A helical minibinder for a Deinococcus DUF7668 domain

The binder covers a patch of strands and loops on a DUF7668 domain-containing protein from an uncultured Deinococcus species. The patch mixes hydrophobic and charged side chains and includes the end of the target chain. The 65-residue binder meets it with two helices and the loop between them.

Target sequence: MSEVQGQAPAEIRRTVELLVHGDLLELINENLLHPQLLQITQTGQGGLPIIEKTIERYPGIMTMPPEEQFGHVTFYELRDRTTPGDVTQVILDLWFDEQVSDLSAIFETVPSRPDYGFRLSDVHVL

Starting binder sequence: MEELERRLRELDREIAALRARHDALLAQGRADRDEELAIKQELARARQEQARVKERIQEVERALQ

Structure prediction before any mutation:
């Protein structure tokens, strides 16, 4: 099965812009978090506070990825046994001081909400 | 000090193997979401352990000065 590549949907660029500017509360206001990440954040048990601490460990300042990176994302299909339908995932490397890092933003579709597009599900070292 | 450096090399190899597994899983197409999550969790554990070992090496180096 061939990989699918293409232009990142607009909500992915917007999410990265907010991460770069450190406006994590606006991620909630603009409904850019995957429901699971939003729920954990709202309980106070993790979520965005953990993501913020993870980002703080990196030296330098987060900067926007090169425009080319948004034009050629890979769409990965994952099976979710708990829900009908596949989850589509995009993994986007984050950049600090205009240099790529091993930290990635991970975006997923929500199978129960096919109109949602992509939502930030994690920021994780890969 | 020798034991800590050996542990760091073991962790480097484990992380590289986990990264390779993650890449291979995603390349399959329609990969199992639970398996993908499990690999990321193992990576997080391995990287946290690596950070602790690096910190311990620095502490030992300072103590030897």
């Amino acid at each position: 099965m061939s990989e699918v590549q293409g232009q990142a949907p607009a909500e992915i660029r917007r999410t990265v812009e907010l991460l770069v500017h450190g406006d994590l509360l606006e991620l909630i206001n603009e409904n850019l978090l995957h429901p699971q990440l939003l729920q954990i954040t709202q309980t106070g048990q993790g979520g965005l506070p953990i993501i913020e601490k993870t980002i703080e460990r990196y030296p330098g300042i987060m900067t926007m990825p090169p425009e080319e990176q948004f034009g050629h994302v890979t769409f990965y299909e994952l099976r979710d046994r708990t829900t009908p339908g596949d989850v589509t995932q995009v993994i986007l490397d984050l950049w600090f001081d205009e240099q790529v890092s091993d930290l990635s933003a991970i975006f997923e579709t929500v199978p129960s909400r096919p109109d949602y597009g992509f939502r930030l599900s994690d920021v994780h070292v890969l | 000090m020798e034991e800590l450096e050996r542990r760091l090399r073991e962790l480097d190899r484990e992380i590289a193997a986990l990264r390779a597994r993650h890449d291979a899983l995603l390349a399959q197409g329609r990969a199992d979401r639970d398996e993908e999550l499990a690999i990321k969790q193992e990576l997080a554990r391995a990287r946290q352990e690596q950070a602790r070992v690096k910190e311990r090496i620095q502490e030992v180096e300072r103590a030897l000065q």

All structures and outcomes here are computed predictions of the interface, not measurements. Each mutant is built on and compared with the template, the best design up to that point.

The first mutant has tyrosine in place of Arg19 and lysine in place of Arg33. Arg19 rests on target Leu126 and hydrogen-bonds to its backbone, while Arg33 forms salt bridges with target Asp80 and Glu108. Predicted affinity is lower. The mutant cannot be placed reliably on the target, and the effects of the two swaps cannot be separated.

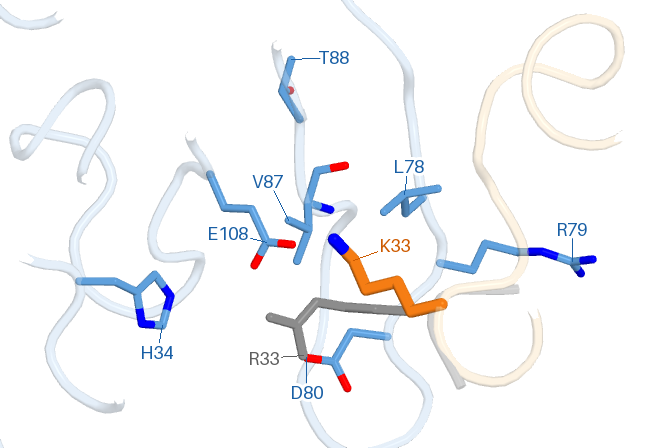
Lysine in place of Arg33, overlaid on the template pose near target Asp80 and Glu108, with the old side chain gray, the new one orange and target residues blue. The close-ups each come from a single predicted structure, whose polar contacts are dashed; the description keeps to bonds found in a majority of the models.

Next come leucine in place of Ala31, tryptophan in place of Asp32 and lysine in place of Arg33. Ala31 makes backbone hydrogen bonds with target Glu77 and Arg79, Asp32 pairs with target Arg81, and Arg33 with the nearby acids. The modelled interface deteriorates, and the pose is uncertain. Tryptophan cannot replace the charge of Asp32, which may be part of the cost.

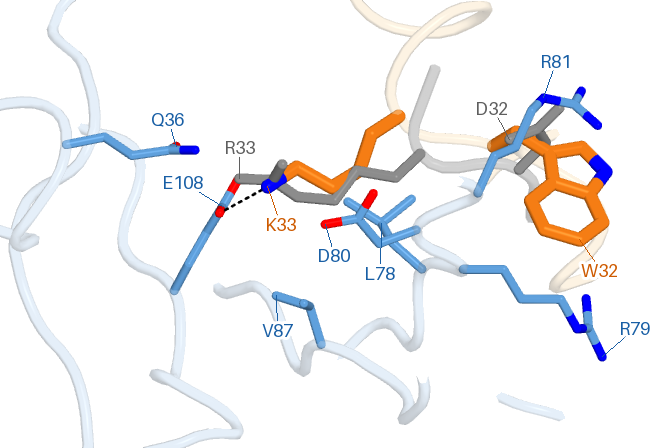
The swaps at binder positions 32 and 33, with target Asp80, Arg81 and Glu108.

Valine in place of Arg19 and histidine in place of Leu43 alter two residues that lean on target Leu126. Predicted affinity falls, with no dependable pose. Valine has no side-chain hydrogen-bond donor and histidine is more polar than leucine, so either could suit this spot poorly.

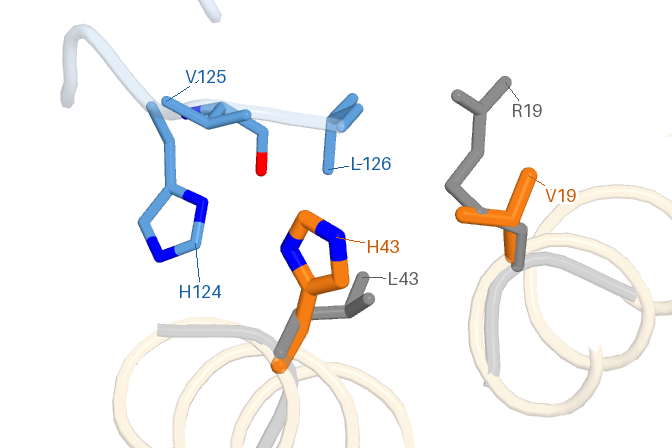
Valine at 19 and histidine at 43, overlaid on the template pose beside target Val125 and Leu126.

Another mutant carries proline in place of Arg19, the partner of target Leu126, and lysine in place of Arg30, which forms a salt bridge with target Asp86. Its predicted affinity is lower and its placement unclear. Lysine keeps the charge, whereas proline tends to break helices, making it the likelier culprit.

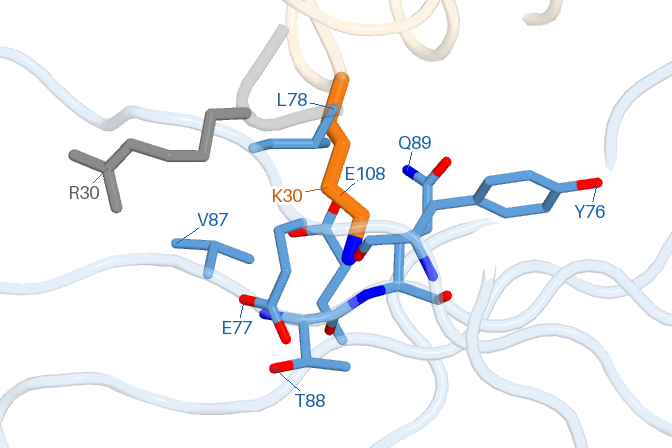
Lysine in place of Arg30, overlaid on the template pose near target Glu77 and Leu78.

Tryptophan in place of Leu26 is tried alone, where the leucine lies against target Tyr76. The modelled interface deteriorates. No trustworthy pose emerges, and one possibility is that the large ring does not fit there.

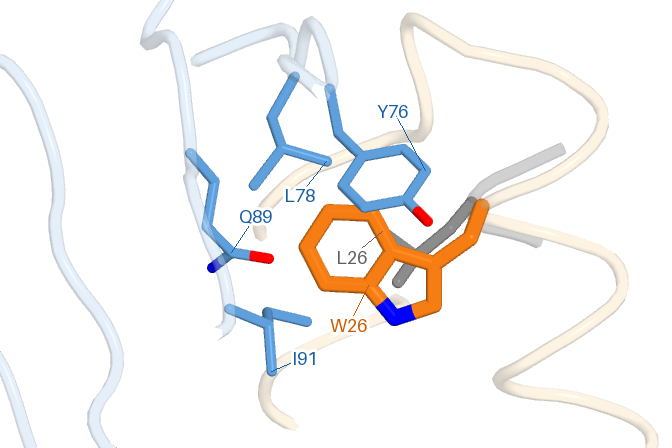
Tryptophan in place of Leu26, overlaid on the template pose by target Tyr76 and Leu78.

Alanine in place of Arg30 and serine in place of Asp32 change the loop residues paired with target Asp86 and Arg81, respectively. Predicted affinity falls, and the binder's position is in doubt. Neither new side chain can form a salt bridge, suggesting that at least one of those pairs helps seat the loop.

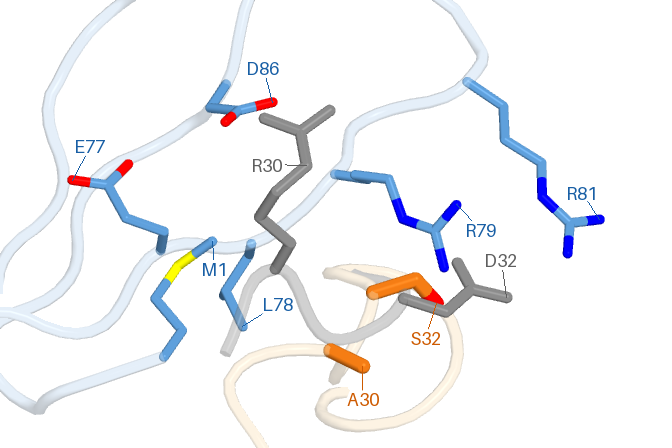
Alanine at 30 and serine at 32, overlaid on the template pose with target Arg81 and Asp86.

The next mutant has tryptophan in place of Leu43, which touches target Leu126, and serine in place of Ala44, which only grazes target His124. Predicted affinity is lower, without a reliable pose. Crowding by tryptophan is plausible, though the serine cannot be excluded.

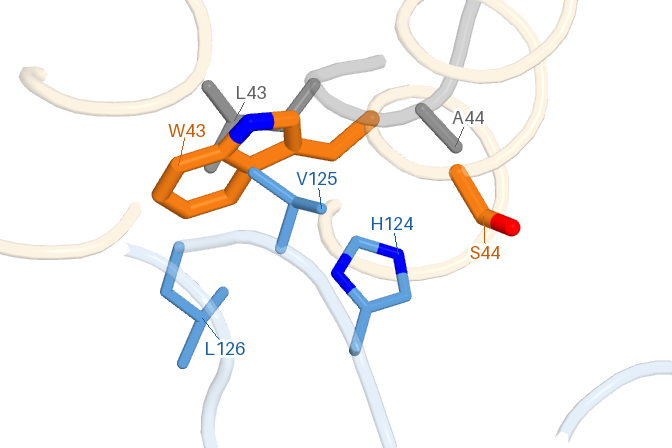
The swaps at binder positions 43 and 44, with target His124, Val125 and Leu126.

Leucine in place of Lys40 changes a residue that lies against target Ile106, His124 and Leu126 and has a hydrogen bond with His124 involving the backbone. Predicted affinity rises, and this mutant becomes the template. Leu40 keeps both the bond and the contact with His124, and binder Glu36 gains a hydrogen bond to target Gln89. The leucine touches fewer residues, so the benefit may come from removing a charge from largely hydrophobic surroundings.

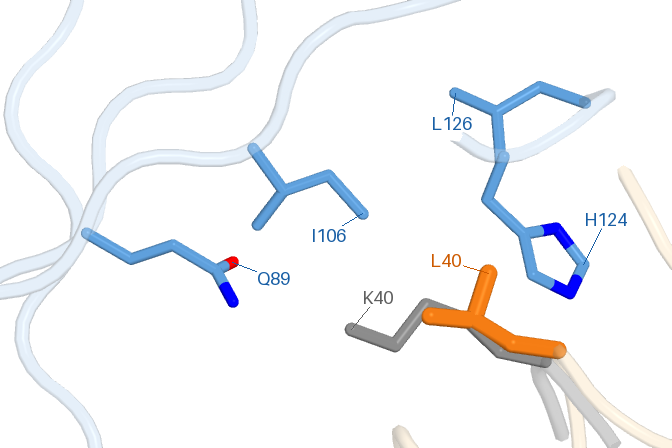
Leucine in place of Lys40, among target Ile106, His124 and Leu126.

Methionine in place of Arg19 is combined with glutamate in place of Arg47. Both arginines hydrogen-bond to the backbone of target Leu126, and Arg47 also touches target Val125 and pairs with Asp102. Predicted affinity falls sharply, and no pose is well supported. Losing both positive charges near Asp102 and the chain end may be responsible.

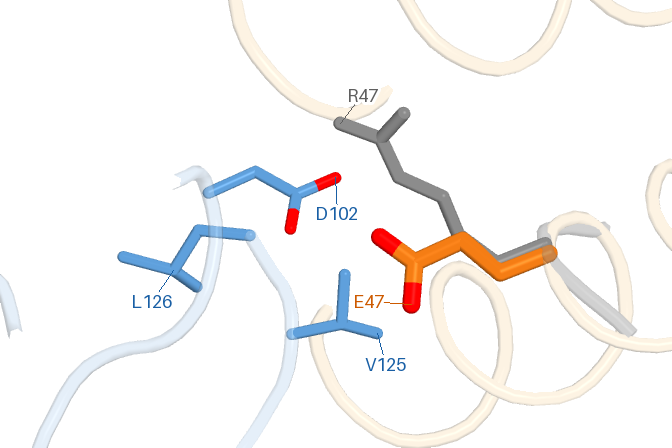
Glutamate in place of Arg47, overlaid on the template pose near target Asp102, Val125 and Leu126.

Tyrosine in place of Leu40 revisits the residue against target His124. The modelled interface deteriorates badly, leaving the placement uncertain. As the only swap, tyrosine is responsible, probably because its rigid ring and hydroxyl fit poorly in a space that accepts leucine or flexible lysine.

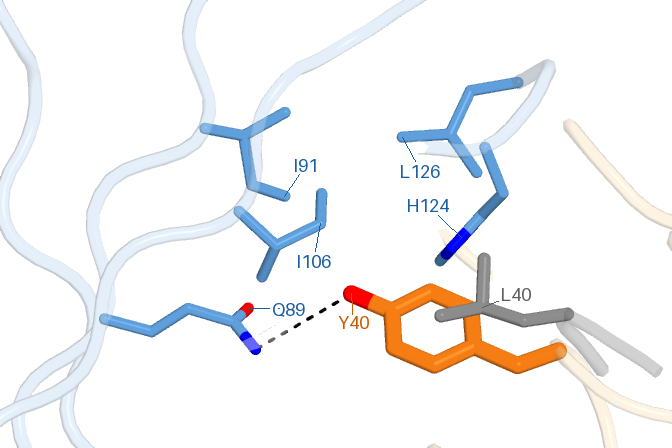
Tyrosine in place of Leu40, with target Ile106, His124 and Leu126.

One mutant combines alanine in place of Leu26, tyrosine in place of Glu36 and asparagine in place of Arg47. The old residues touch target Tyr76, Gln89 and Asp102, respectively. Predicted affinity is about the same, and the template stays. The binder sits differently, however, with Asn47 against target Ile28 and no lasting contact from Ala26 or Tyr36, so the result says little about the original site.

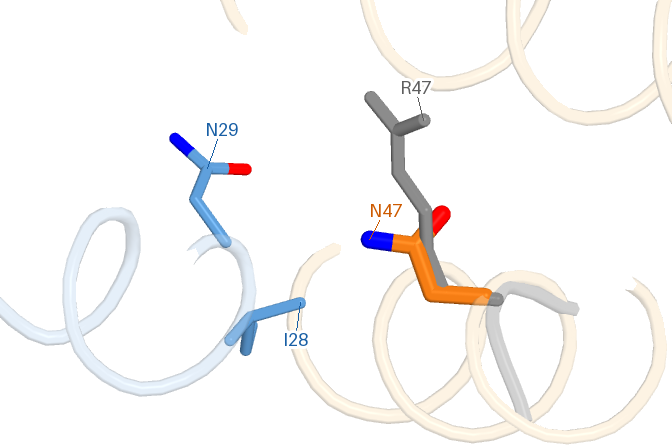
Asparagine in place of Arg47 near target Ile28 and Asn29, with the template overlaid on the mutant's pose.

Next are proline in place of Ala31 and tryptophan in place of Glu36. Ala31 bonds to the target backbone at Glu77 and Arg79, and Glu36 bonds to target Gln89 while sitting near the like charge of Glu108. The modelled interface improves, and both swaps are carried forward.

Pro31 keeps the Arg79 bond and settles against target Leu78, while Trp36 covers target Leu78, Gln89 and Ile106. Binder Leu26 now reaches Leu78, and Leu40 reaches Leu126. Added hydrophobic burial and relief of charge repulsion likely outweigh the losses, which include the bonds to target Glu77, the Leu40 hydrogen bond and the salt bridge from Arg33 to target Asp80. Neither swap can be credited alone.

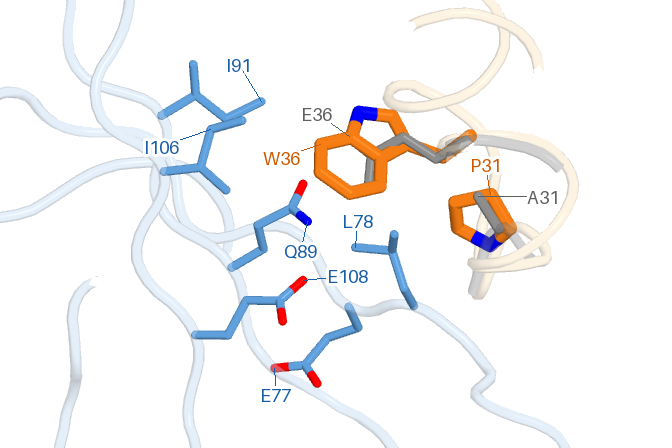
Proline at 31 and tryptophan at 36, with target Leu78, Gln89 and Ile106.

Lysine in place of Arg30 and lysine in place of Arg33 change residues now paired with target Asp86 and Glu108, respectively. Predicted affinity is higher, and this becomes the template. Lys30 holds on to Asp86, and Lys33 pairs with both Glu108 and Asp80, a regained salt bridge that may explain the rise. Both swaps appeared earlier in mutants that fared worse, so their companions there, or the different template, probably mattered.

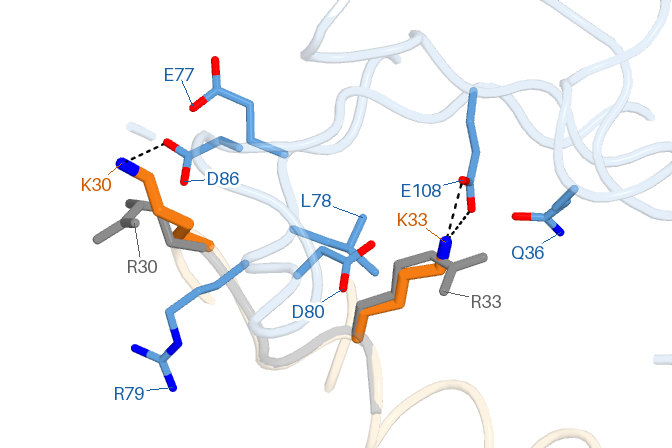
Lysines at 30 and 33, with target Asp80, Asp86 and Glu108.

The following mutant has asparagine in place of Arg19, alanine in place of Leu26 and lysine in place of Arg47. In this template Arg19 just brushes target Leu126, Leu26 touches target Tyr76 and Leu78, and Arg47 contacts target Asp102, Val125 and Leu126. Predicted affinity is much lower.

Asn19 makes no consistent contact. Ala26 keeps Tyr76 and gains a backbone hydrogen bond to target Ser2 but loses Leu78, and Lys47 retains only Leu126. Binder His22 leaves Leu126, and Trp36 shifts from Ile106 toward Tyr76, hydrogen-bonding to Gln89 instead of lying against it. The cost seems to be spread across the interface.

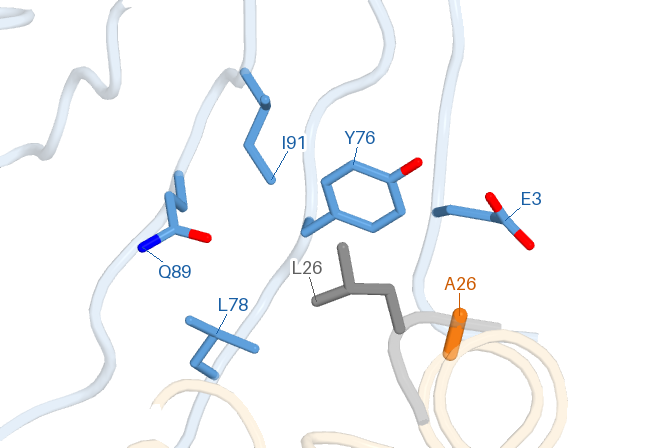
Alanine in place of Leu26, with target Tyr76 and Leu78.

Aspartate in place of Gln41, isoleucine in place of Leu43 and aspartate in place of Arg47 are tried together. Gln41 has no regular target contact, Leu43 touches target Leu126, and Arg47 pairs with target Asp102 beside Val125 and Leu126. Predicted affinity rises, and all three swaps enter the template.

Asp41 has no steady contact either, while Ile43 touches both Val125 and Leu126. Asp47 forms a salt bridge with target Arg57, though it lies near the like charge of Asp102, which binder Arg19 now takes as a partner. Leu40 recovers its hydrogen bond to target His124, and Leu26 loses target Leu78. The exchange of charge partners may help, and would fit the poor result when glutamate at 47 came without Arg19, but no swap is isolated.

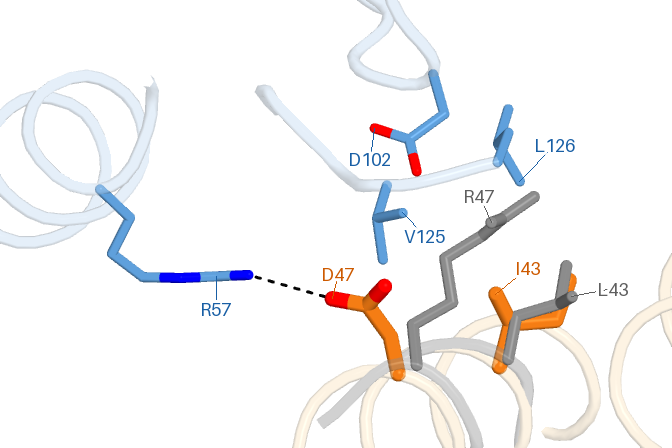
Isoleucine at 43 and aspartate at 47, with target Arg57, Asp102, Val125 and Leu126.

Lysine in place of Pro31 and phenylalanine in place of Ile43 alter the residues against target Leu78 and against target Val125 and Leu126, respectively. The modelled interface deteriorates greatly, and the pose is unresolved. Every ring tried at 43 has come in a mutant that fared worse, hinting at limited room, although losing the proline could also contribute.

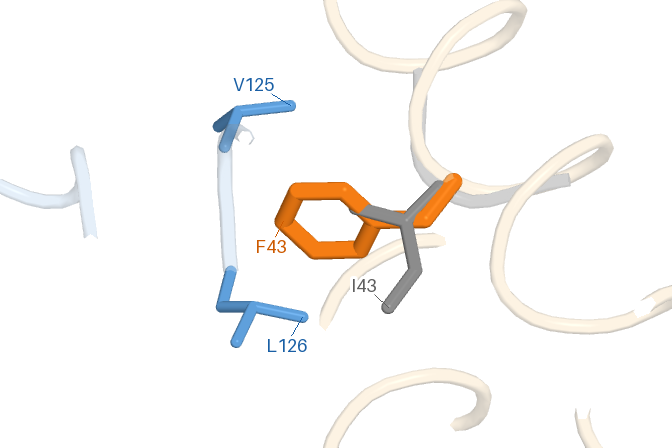
Phenylalanine in place of Ile43, overlaid on the template pose by target Val125 and Leu126.

Glutamate in place of Lys33 comes with glutamate in place of Asp47. Lys33 pairs with target Asp80 and Glu108, and Asp47 with target Arg57. Predicted affinity falls steeply, with no credible placement. An acid facing the acids at 80 and 108 should be repelled, the simplest explanation, though the longer side chain at 47 may add to it.

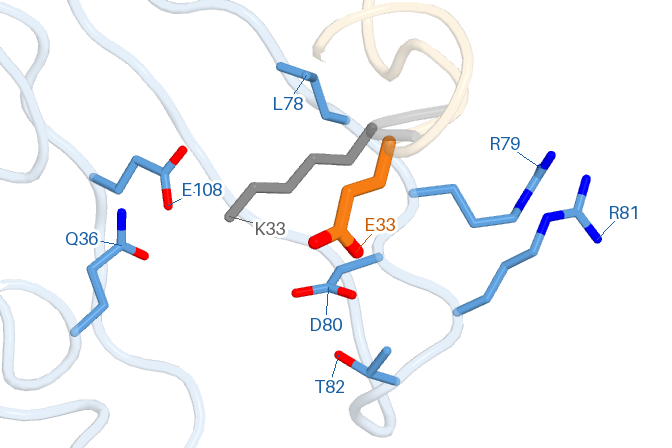
Glutamate in place of Lys33, overlaid on the template pose near target Asp80 and Glu108.

Leucine in place of Gln28 is paired with histidine in place of Trp36. Gln28 skims target Ser2, and Trp36 covers target Leu78, Gln89 and Ile106. Predicted affinity is lower. Leu28 makes a backbone hydrogen bond to Ser2, but His36 only grazes Leu78, Gln89 and Ile91, so the smaller, more polar ring probably leaves this patch poorly covered.

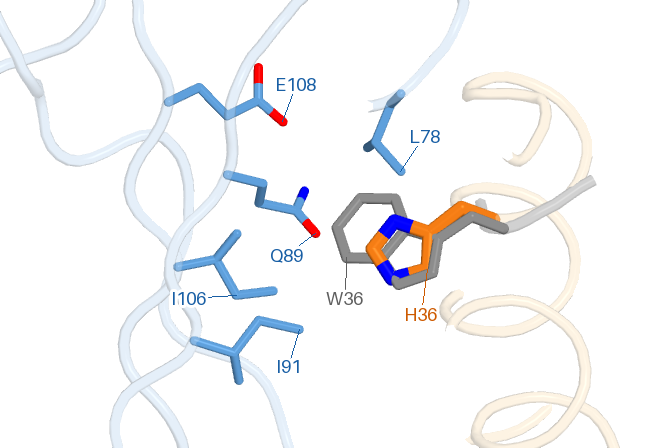
Histidine in place of Trp36, with target Leu78, Gln89, Ile91 and Ile106.

The best design overall is the template that gained Asp41, Ile43 and Asp47, and it also carries Lys30, Pro31, Lys33, Trp36 and Leu40. Its predicted affinity is far higher than that of the start, and its interface is modelled with confidence.

Final binder sequence: MEELERRLRELDREIAALRARHDALLAQGKPDKDEWLAILDEIARADQEQARVKERIQEVERALQ

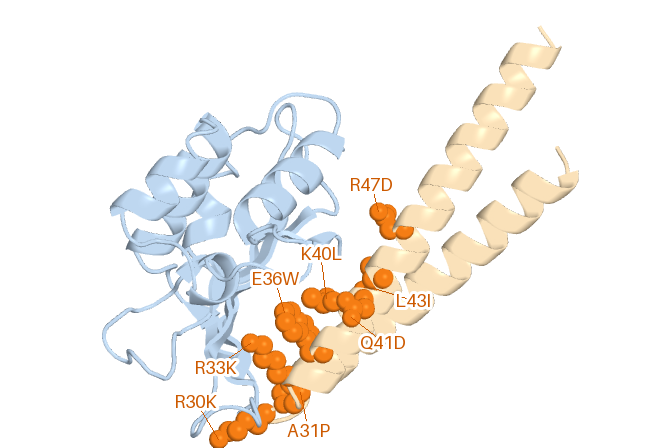
The final complex, with the target pale blue, the binder pale orange and side chains that differ from the start as orange spheres.

The predictions favor a hydrophobic middle with matched charges on either side. On the binder, that means tryptophan at 36 over target Leu78, Gln89 and Ile106, leucine at 40 against target His124 and Leu126, and an aliphatic residue such as isoleucine at 43 against target Val125 and Leu126. Leu26 covers target Tyr76, and Pro31 lies on target Leu78 while bonding to the Arg79 backbone.

In and beside the binder's loop, they favor positive side chains at 30, for target Asp86, and at 33, for target Asp80 and Glu108, with an acid at 32 for target Arg81. At the other end, Arg19 serves target Asp102 and Leu126, while Asp47 meets target Arg57.

They disfavor tryptophan at 26 and tyrosine at 40, each tested alone. On the weaker evidence of combined swaps, they also argue against rings at 43, histidine at 36, an acid at 33, and replacing Arg19 or Asp32.